# Fitting a helical minibinder to a YadA-like protein

How does a pair of helices grip a surface built mostly of β-strands? This site, on a YadA-like family protein from Nitrobacteraceae, mixes greasy and aromatic side chains with tiny alanines, glycines and a few polar groups. Each binder side chain must suit both the chemistry and the space it meets.

The binding effects described here, like the structures, are computed rather than measured.

Target sequence: VSVGSAGNERRVTNVAAGISPTDAVNVDQLSGITSGFQSQISGLQDQVWSNQREARAGTALALATSGLSYDHRPGKASVAAAFGNYKGMSGLAVGLGYAMNERVRVNAAFSGVSEVDYYGVVAGASLTLN

Starting binder, 71 residues: SEELELRLLEIILEINREEADFAEEQGKEFFSKGGSDKIEKLIEIAEKGIKLLEKMKPKAKEIDKILDKIQ

Predicted complex (target, then binder):
Amino acid sequence: VSVGSAGNERRVTNVAAGISPTDAVNVDQLSGITSGFQSQISGLQDQVWSNQREARAGTALALATSGLSYDHRPGKASVAAAFGNYKGMSGLAVGLGYAMNERVRVNAAFSGVSEVDYYGVVAGASLTLN
Amino acid sequence: SEELELRLLEIILEINREEADFAEEQGKEFFSKGGSDKIEKLIEIAEKGIKLLEKMKPKAKEIDKILDKIQ
């Protein structure tokens, strides 16, 4: 069944909202669905942006932490600081190291990104085996 | 032996837990918006850190004893 012809198309008016699988959908239904999708897409875009920012901040924190080094001489404690940057996020790490004896060294550090209340912590130990 | 290796791992994990708790507490304070300037905060971190490390000295001695037995 055809309602019109090419270049001579006809409108079907007074169509109620479709309910059953074989019903037609009217323009109000389509507009409502489209608006709902646009809202969902906008929400997902915000979440992607937020996740990207968090990932970059976390990487910058880790880079900053990786730059820390400490005094290895037995009985010495040291404080260290390092800076890391990743895709516009700047991390600052501060750590404390201690060579407890000739075989045991321990350290602990924290890092943060200046623009946010994100920070990370790390703790480590190393043992001399020979 | 497996007993000595497990004890060694247990001691290391205990040390790392205490260090992680210390770092978390000090990090929260260091990045807080109030309080002392950053240099003063670093000095306080070092002082508190030394006290933590003195508390850990018995664990370092135990590690040494375990390492001697493994060798």

Each mutant is built on and compared with the template, the best design so far. Edits are always in the binder.

## Mutant 1: N16V

The binder's N16, in helix 1, rests against target A123 and G124. Is predicted binding stronger or weaker with N16V?

Result: Neither; about equal. Valine rests on target A123, but shedding the polar amide apparently gains little here. The template stays.

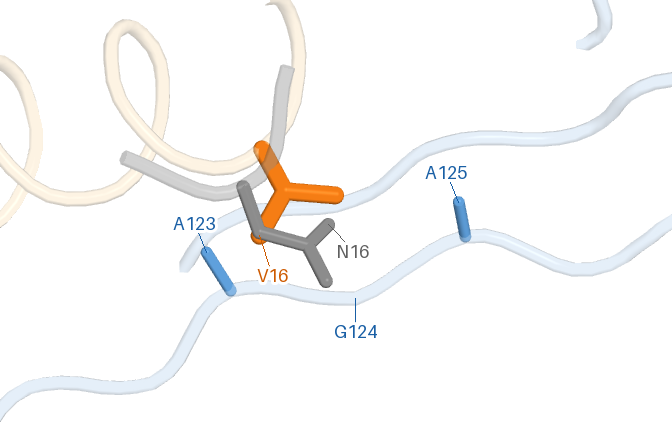
N16V beside target A123, G124 and A125, with the old side chain gray, the new one orange and target residues blue. Throughout, dashed lines are the polar contacts of just the one model drawn; only those that persist from model to model count as bonds in the text.

## Mutant 2: A60F

In helix 2, A60 touches target M100. Does the A60F mutant gain or lose predicted affinity?

Result: It gains predicted affinity. Phenylalanine keeps target M100 and also reaches Y98 and V106, probably covering a hydrophobic patch that alanine leaves open. This mutant becomes the template.

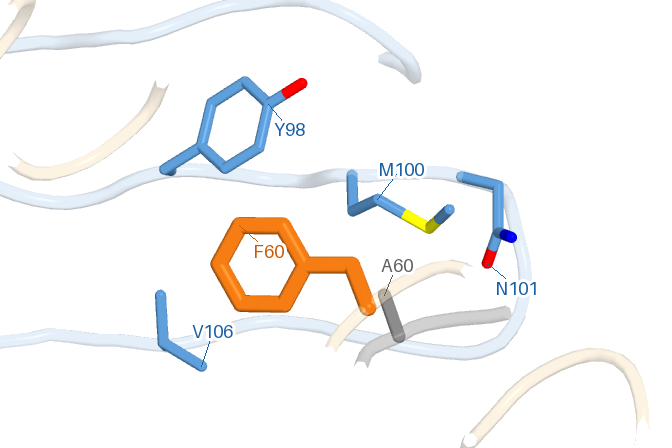
A60F with target Y98, M100, N101 and V106.

## Mutant 3: N16V + E19L + I50L

In helix 1, N16 grazes target A123 to A125, while E19 hydrogen-bonds to the backbone of target N107 and G124 and touches A108 and A123. I50, in helix 2, has no lasting contact. Will these edits let the binder engage the target more strongly?

Result: Yes, more strongly, the prediction says. V16 sits on target A123 and G124, L19 lies against V106 and A108, and L50 brushes A77. Replacing a partly buried charge with leucine plausibly suits this nonpolar stretch, but the credit cannot be divided. All three edits enter the template.

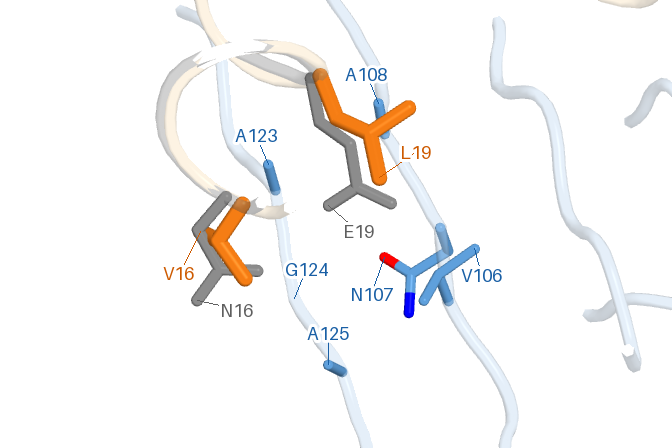
E19L and N16V with target V106 to A108 and A123 to A125.

## Mutant 4: A20I

A20, in helix 1, only skims target V121 and A123. Would you expect A20I to destabilise the complex?

Result: No, predicted stability stays about the same. Isoleucine settles against target V121, V122 and A123, yet the added contact brings no clear benefit. The template keeps alanine.

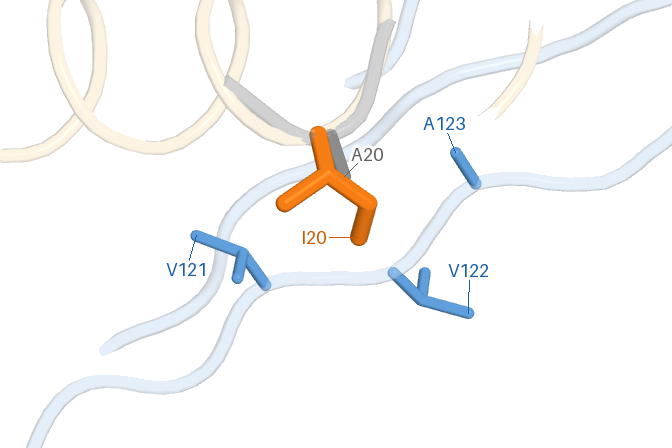
A20I with target V121, V122 and A123.

## Mutant 5: V16H + G27I + L50M

In helix 1, V16 covers target A123 and G124, and G27 grazes target F110. In helix 2, L50 brushes target A77. Are these edits good or bad for predicted binding?

Result: Very bad. The mutant has no reliable modelled placement on the target. Histidine may be too bulky at 16, or isoleucine awkward at 27, but no single edit can be blamed. None is kept.

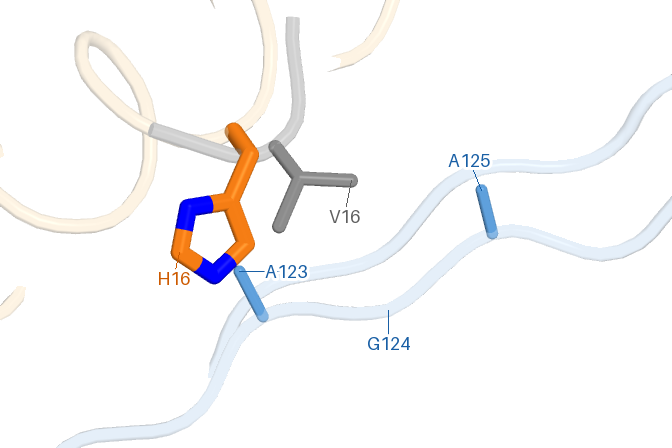
V16H with target A123, G124 and A125.

## Mutant 6: L67E

Near the end of helix 2, L67 leans on target R103. Stronger or weaker: how is the L67E mutant predicted to bind?

Result: Neither; about equal. Glutamate forms a salt bridge with target R103 and a hydrogen bond to target N101. However, the binder's D64 and D68 lose their bridges to that arginine, so the edit may simply exchange partners. The template is unchanged.

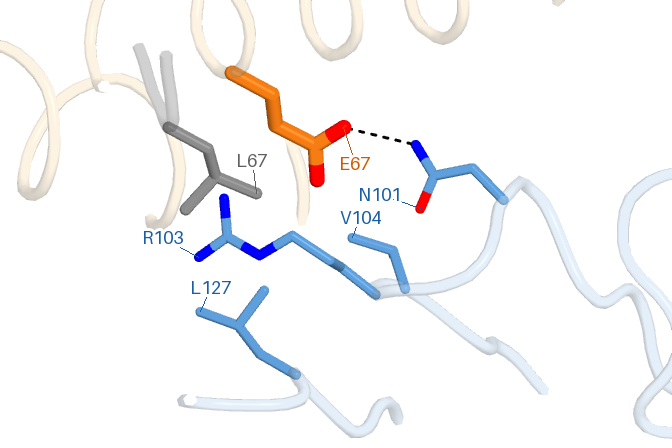
L67E with target N101, R103, V104 and L127.

## Mutant 7: A23R

A23, in helix 1, nestles against target A109 and V121. Does A23R gain or lose predicted affinity?

Result: It loses a great deal, and no dependable bound arrangement emerges. A long, charged arginine probably cannot fit a nonpolar space that suits a methyl group. Alanine stays.

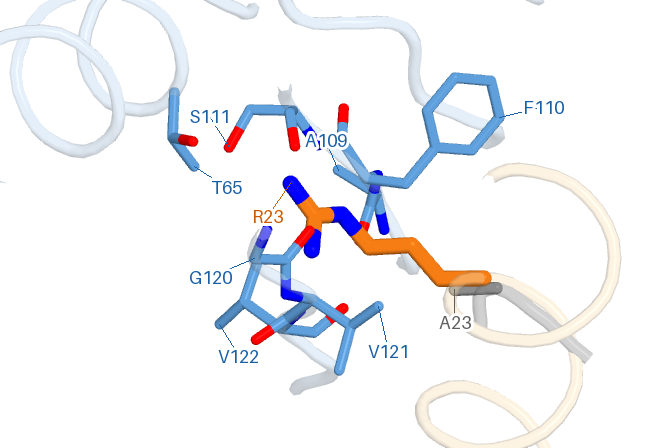
A23R, overlaid on the template's pose, with target residues including A109, F110 and V121.

## Mutant 8: I12L

Early in helix 1, I12 contacts target L127. Will I12L make the binder hold on more strongly?

Result: No, about as strongly in the prediction. Leucine meets the same target residue, suggesting that either branching pattern serves this hydrophobic contact. The template keeps I12.

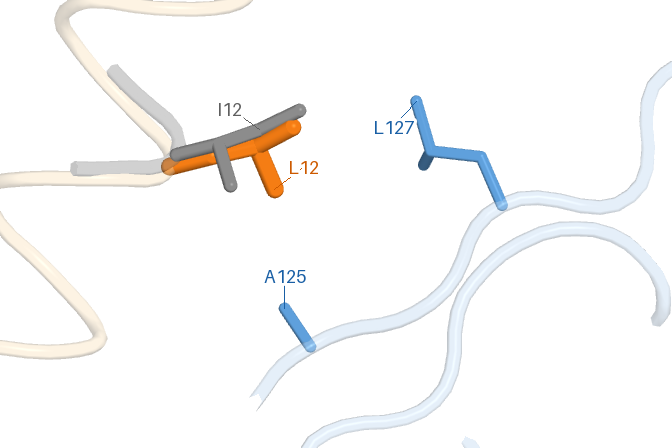
I12L with target A125 and L127.

## Mutant 9: G27Q + D64E + L67E

G27, in helix 1, grazes target F110. In helix 2, D64 touches target M100, hydrogen-bonds to N101 and forms a salt bridge with R103, the arginine on which the binder's L67 also leans. Would you expect these edits to destabilise the complex?

Result: No, the complex is predicted to be stabilised. Q27 lies against target F110 and Y119. E67 takes over the bonds to target N101 and R103, while E64 only skims M100 and N101. The binder's F22 also gains target L96, and its F31 gains target S114.

Glutamine may fill a gap beside the aromatic rings, and it favors a helix more than glycine does. L67E alone makes little difference, but neither other edit is tested separately. All three enter the template.

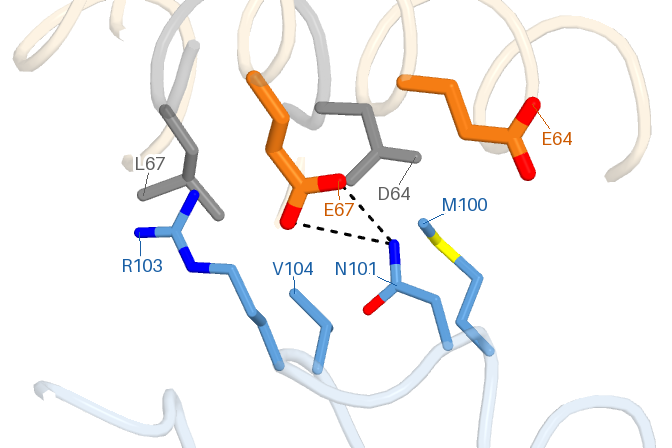
L67E and D64E with target M100, N101, R103 and V104.

## Mutant 10: K51E

K51, in helix 2, makes no persistent contact with the target. Good or bad for predicted binding: K51E?

Result: Neither good nor bad. Glutamate also stays clear of the target, which likely explains why reversing the charge matters so little. The edit is not kept.

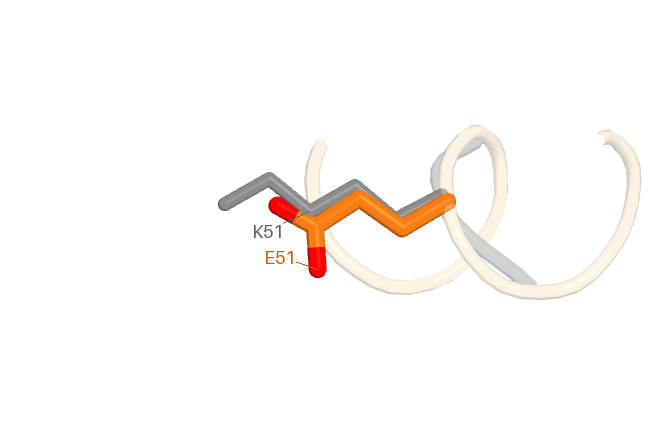
K51E, with no target residue near enough to draw.

## Mutant 11: V16W

V16, in helix 1, sits over target A123 and G124. Is V16W expected to bind more strongly or more weakly?

Result: Far more weakly, with no trustworthy bound structure. The helix probably passes too close to these small target residues to admit tryptophan. A size limit also fits the tolerance of asparagine and valine, and the poor showing of the histidine-containing mutant. Valine stays.

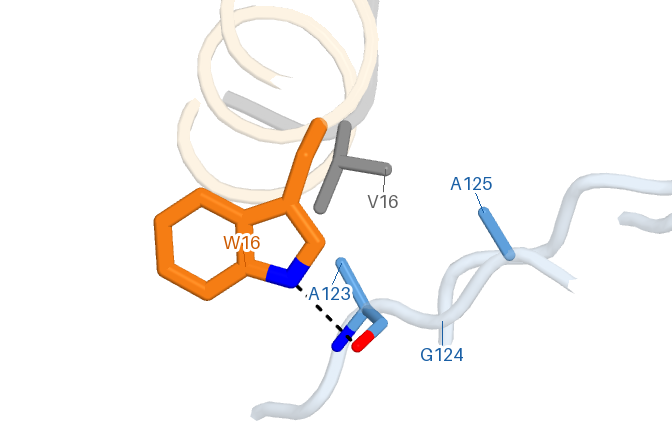
V16W with target A123, G124 and A125.

## Mutant 12: E18D + E24A + I43L

In helix 1, E24 just reaches target V121. Neither E18, in the same helix, nor I43, in helix 2, keeps any target contact. Does this mutant gain or lose predicted affinity?

Result: Neither; predicted affinity is about unchanged. A24 still skims target V121, while D18 and L43 remain off the interface. These positions seem peripheral, and the template stands.

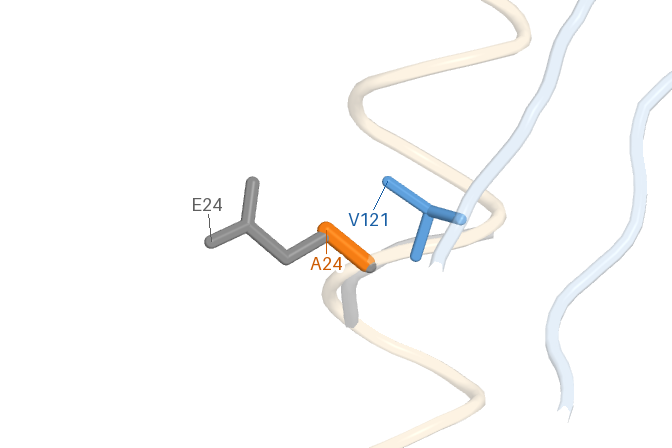
E24A with target V121.

## Mutant 13: Q27F

Q27, in helix 1, lies against target F110 and Y119. Will Q27F let the binder engage more strongly?

Result: No, far less strongly, according to the prediction. Phenylalanine touches the same target rings, but the binder's F31 loses target S111, S114 and Y119. The rigid new ring may crowd its neighbor out of place, a cost that fresh contacts by binder L19 and E24 apparently cannot repay. Glutamine stays.

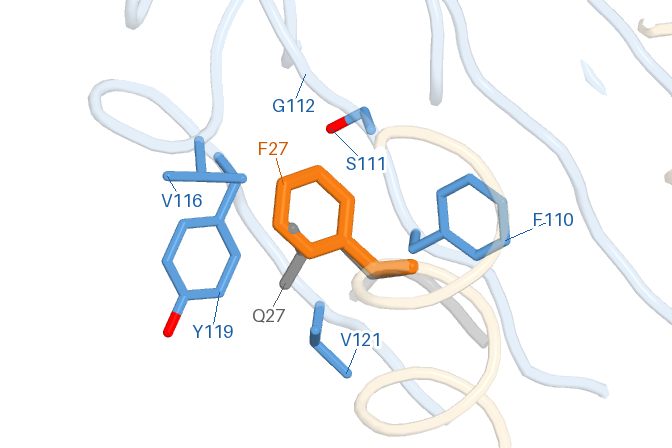
Q27F with target residues including F110, S111 and Y119.

## Mutant 14: A20Q + L50F + E67R

A20, in helix 1, grazes target A108 and A123. In helix 2, L50 brushes target A77, and E67 bonds to target N101 and R103. Would you expect these edits to destabilise the complex?

Result: Yes, severe destabilisation is predicted, and the binder's placement becomes uncertain. Arginine at 67 would put like charges together at target R103, though the larger side chains at 20 and 50 could also be responsible. The template is retained.

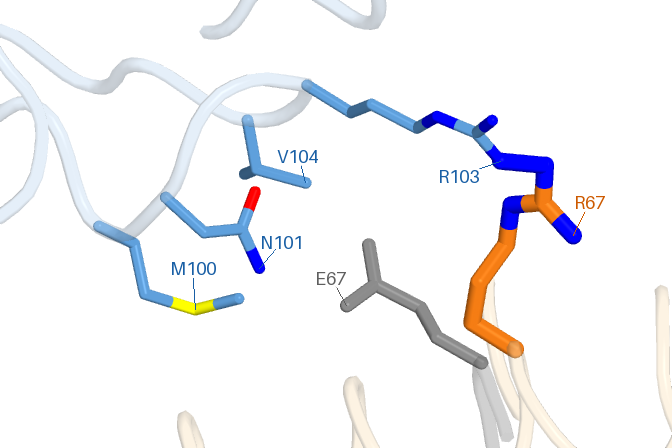
E67R with target M100, N101, R103 and V104.

## Mutant 15: I15G + L19V + F31D

Along helix 1, I15 touches target V106, L19 meets target V106 and N107, and F31 spans target F110 to G112, S114 and Y119. Is this combination good or bad for predicted binding?

Result: Very bad; no convincing complex is modelled. The edits shrink the side chains covering target V106 and replace an aromatic ring with a charge. Lost hydrophobic packing is the likely cause, although each edit's share is unknown. None carries forward.

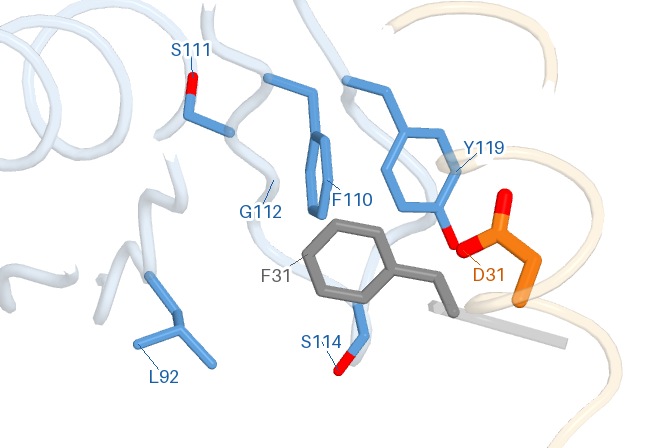
F31D, overlaid on the template's pose, with target L92, F110 to G112, S114 and Y119.

## Mutant 16: L53D

L53, in helix 2, rests on target Y98. Choose the word for the L53D mutant's predicted binding: stronger or weaker?

Result: Much weaker. Aspartate still touches target Y98, and binder I12, I15 and L19 even gain contacts, so contacts alone do not explain the loss. Partly burying a carboxylate against the ring is probably costly. Leucine stays.

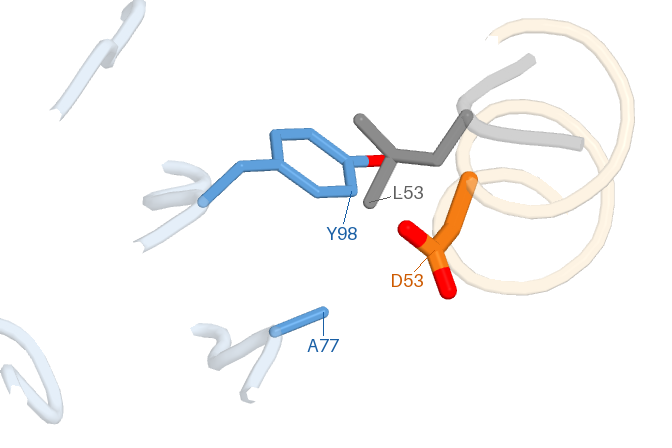
L53D with target A77 and Y98.

## What this target wants

The best design is mutant 9, which carries N16V + E19L + G27Q + I50L + A60F + D64E + L67E. It is predicted to bind far better than the starting binder, with a confidently modelled interface.

Final sequence: SEELELRLLEIILEIVRELADFAEEQQKEFFSKGGSDKIEKLIEIAEKGLKLLEKMKPKFKEIEKIEDKIQ

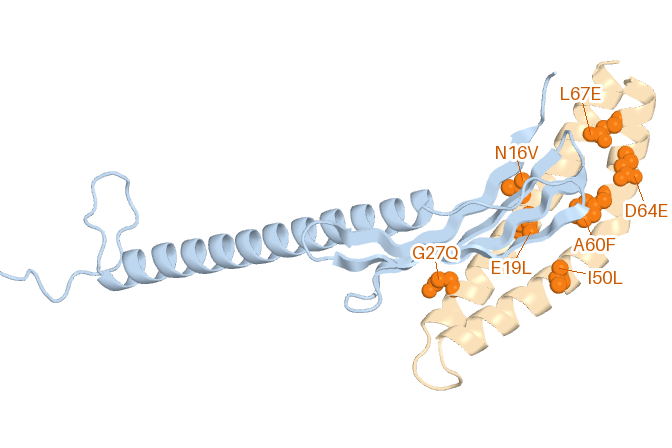
The final complex, with the target pale blue, the binder pale orange and side chains that differ from the start as orange spheres.

The predictions favor broad hydrophobic coverage of the strands. In binder helix 1, I15 and L19 cover target V106, F22 meets target L96, and F30 and F31 flank target F110. In helix 2, L42 and I45 meet target V94 and F110, and L53 rests on target Y98. An aromatic ring at 60, against target Y98 and M100, is the clearest single gain.

Where the helix runs close to the target, the predictions favor compact side chains, such as valine at binder position 16 and alanine at 23. At 27, flexible glutamine fares much better than phenylalanine. An acidic partner suits target R103, and binder E67 supplies one, though that edit gives no clear gain alone.

The predictions argue against great bulk at 16, arginine at 23, phenylalanine at 27 and aspartate at 53. Less certainly, because those edits come in groups, they also warn against a positive charge at 67 and against stripping hydrophobic bulk from 15, 19 and 31.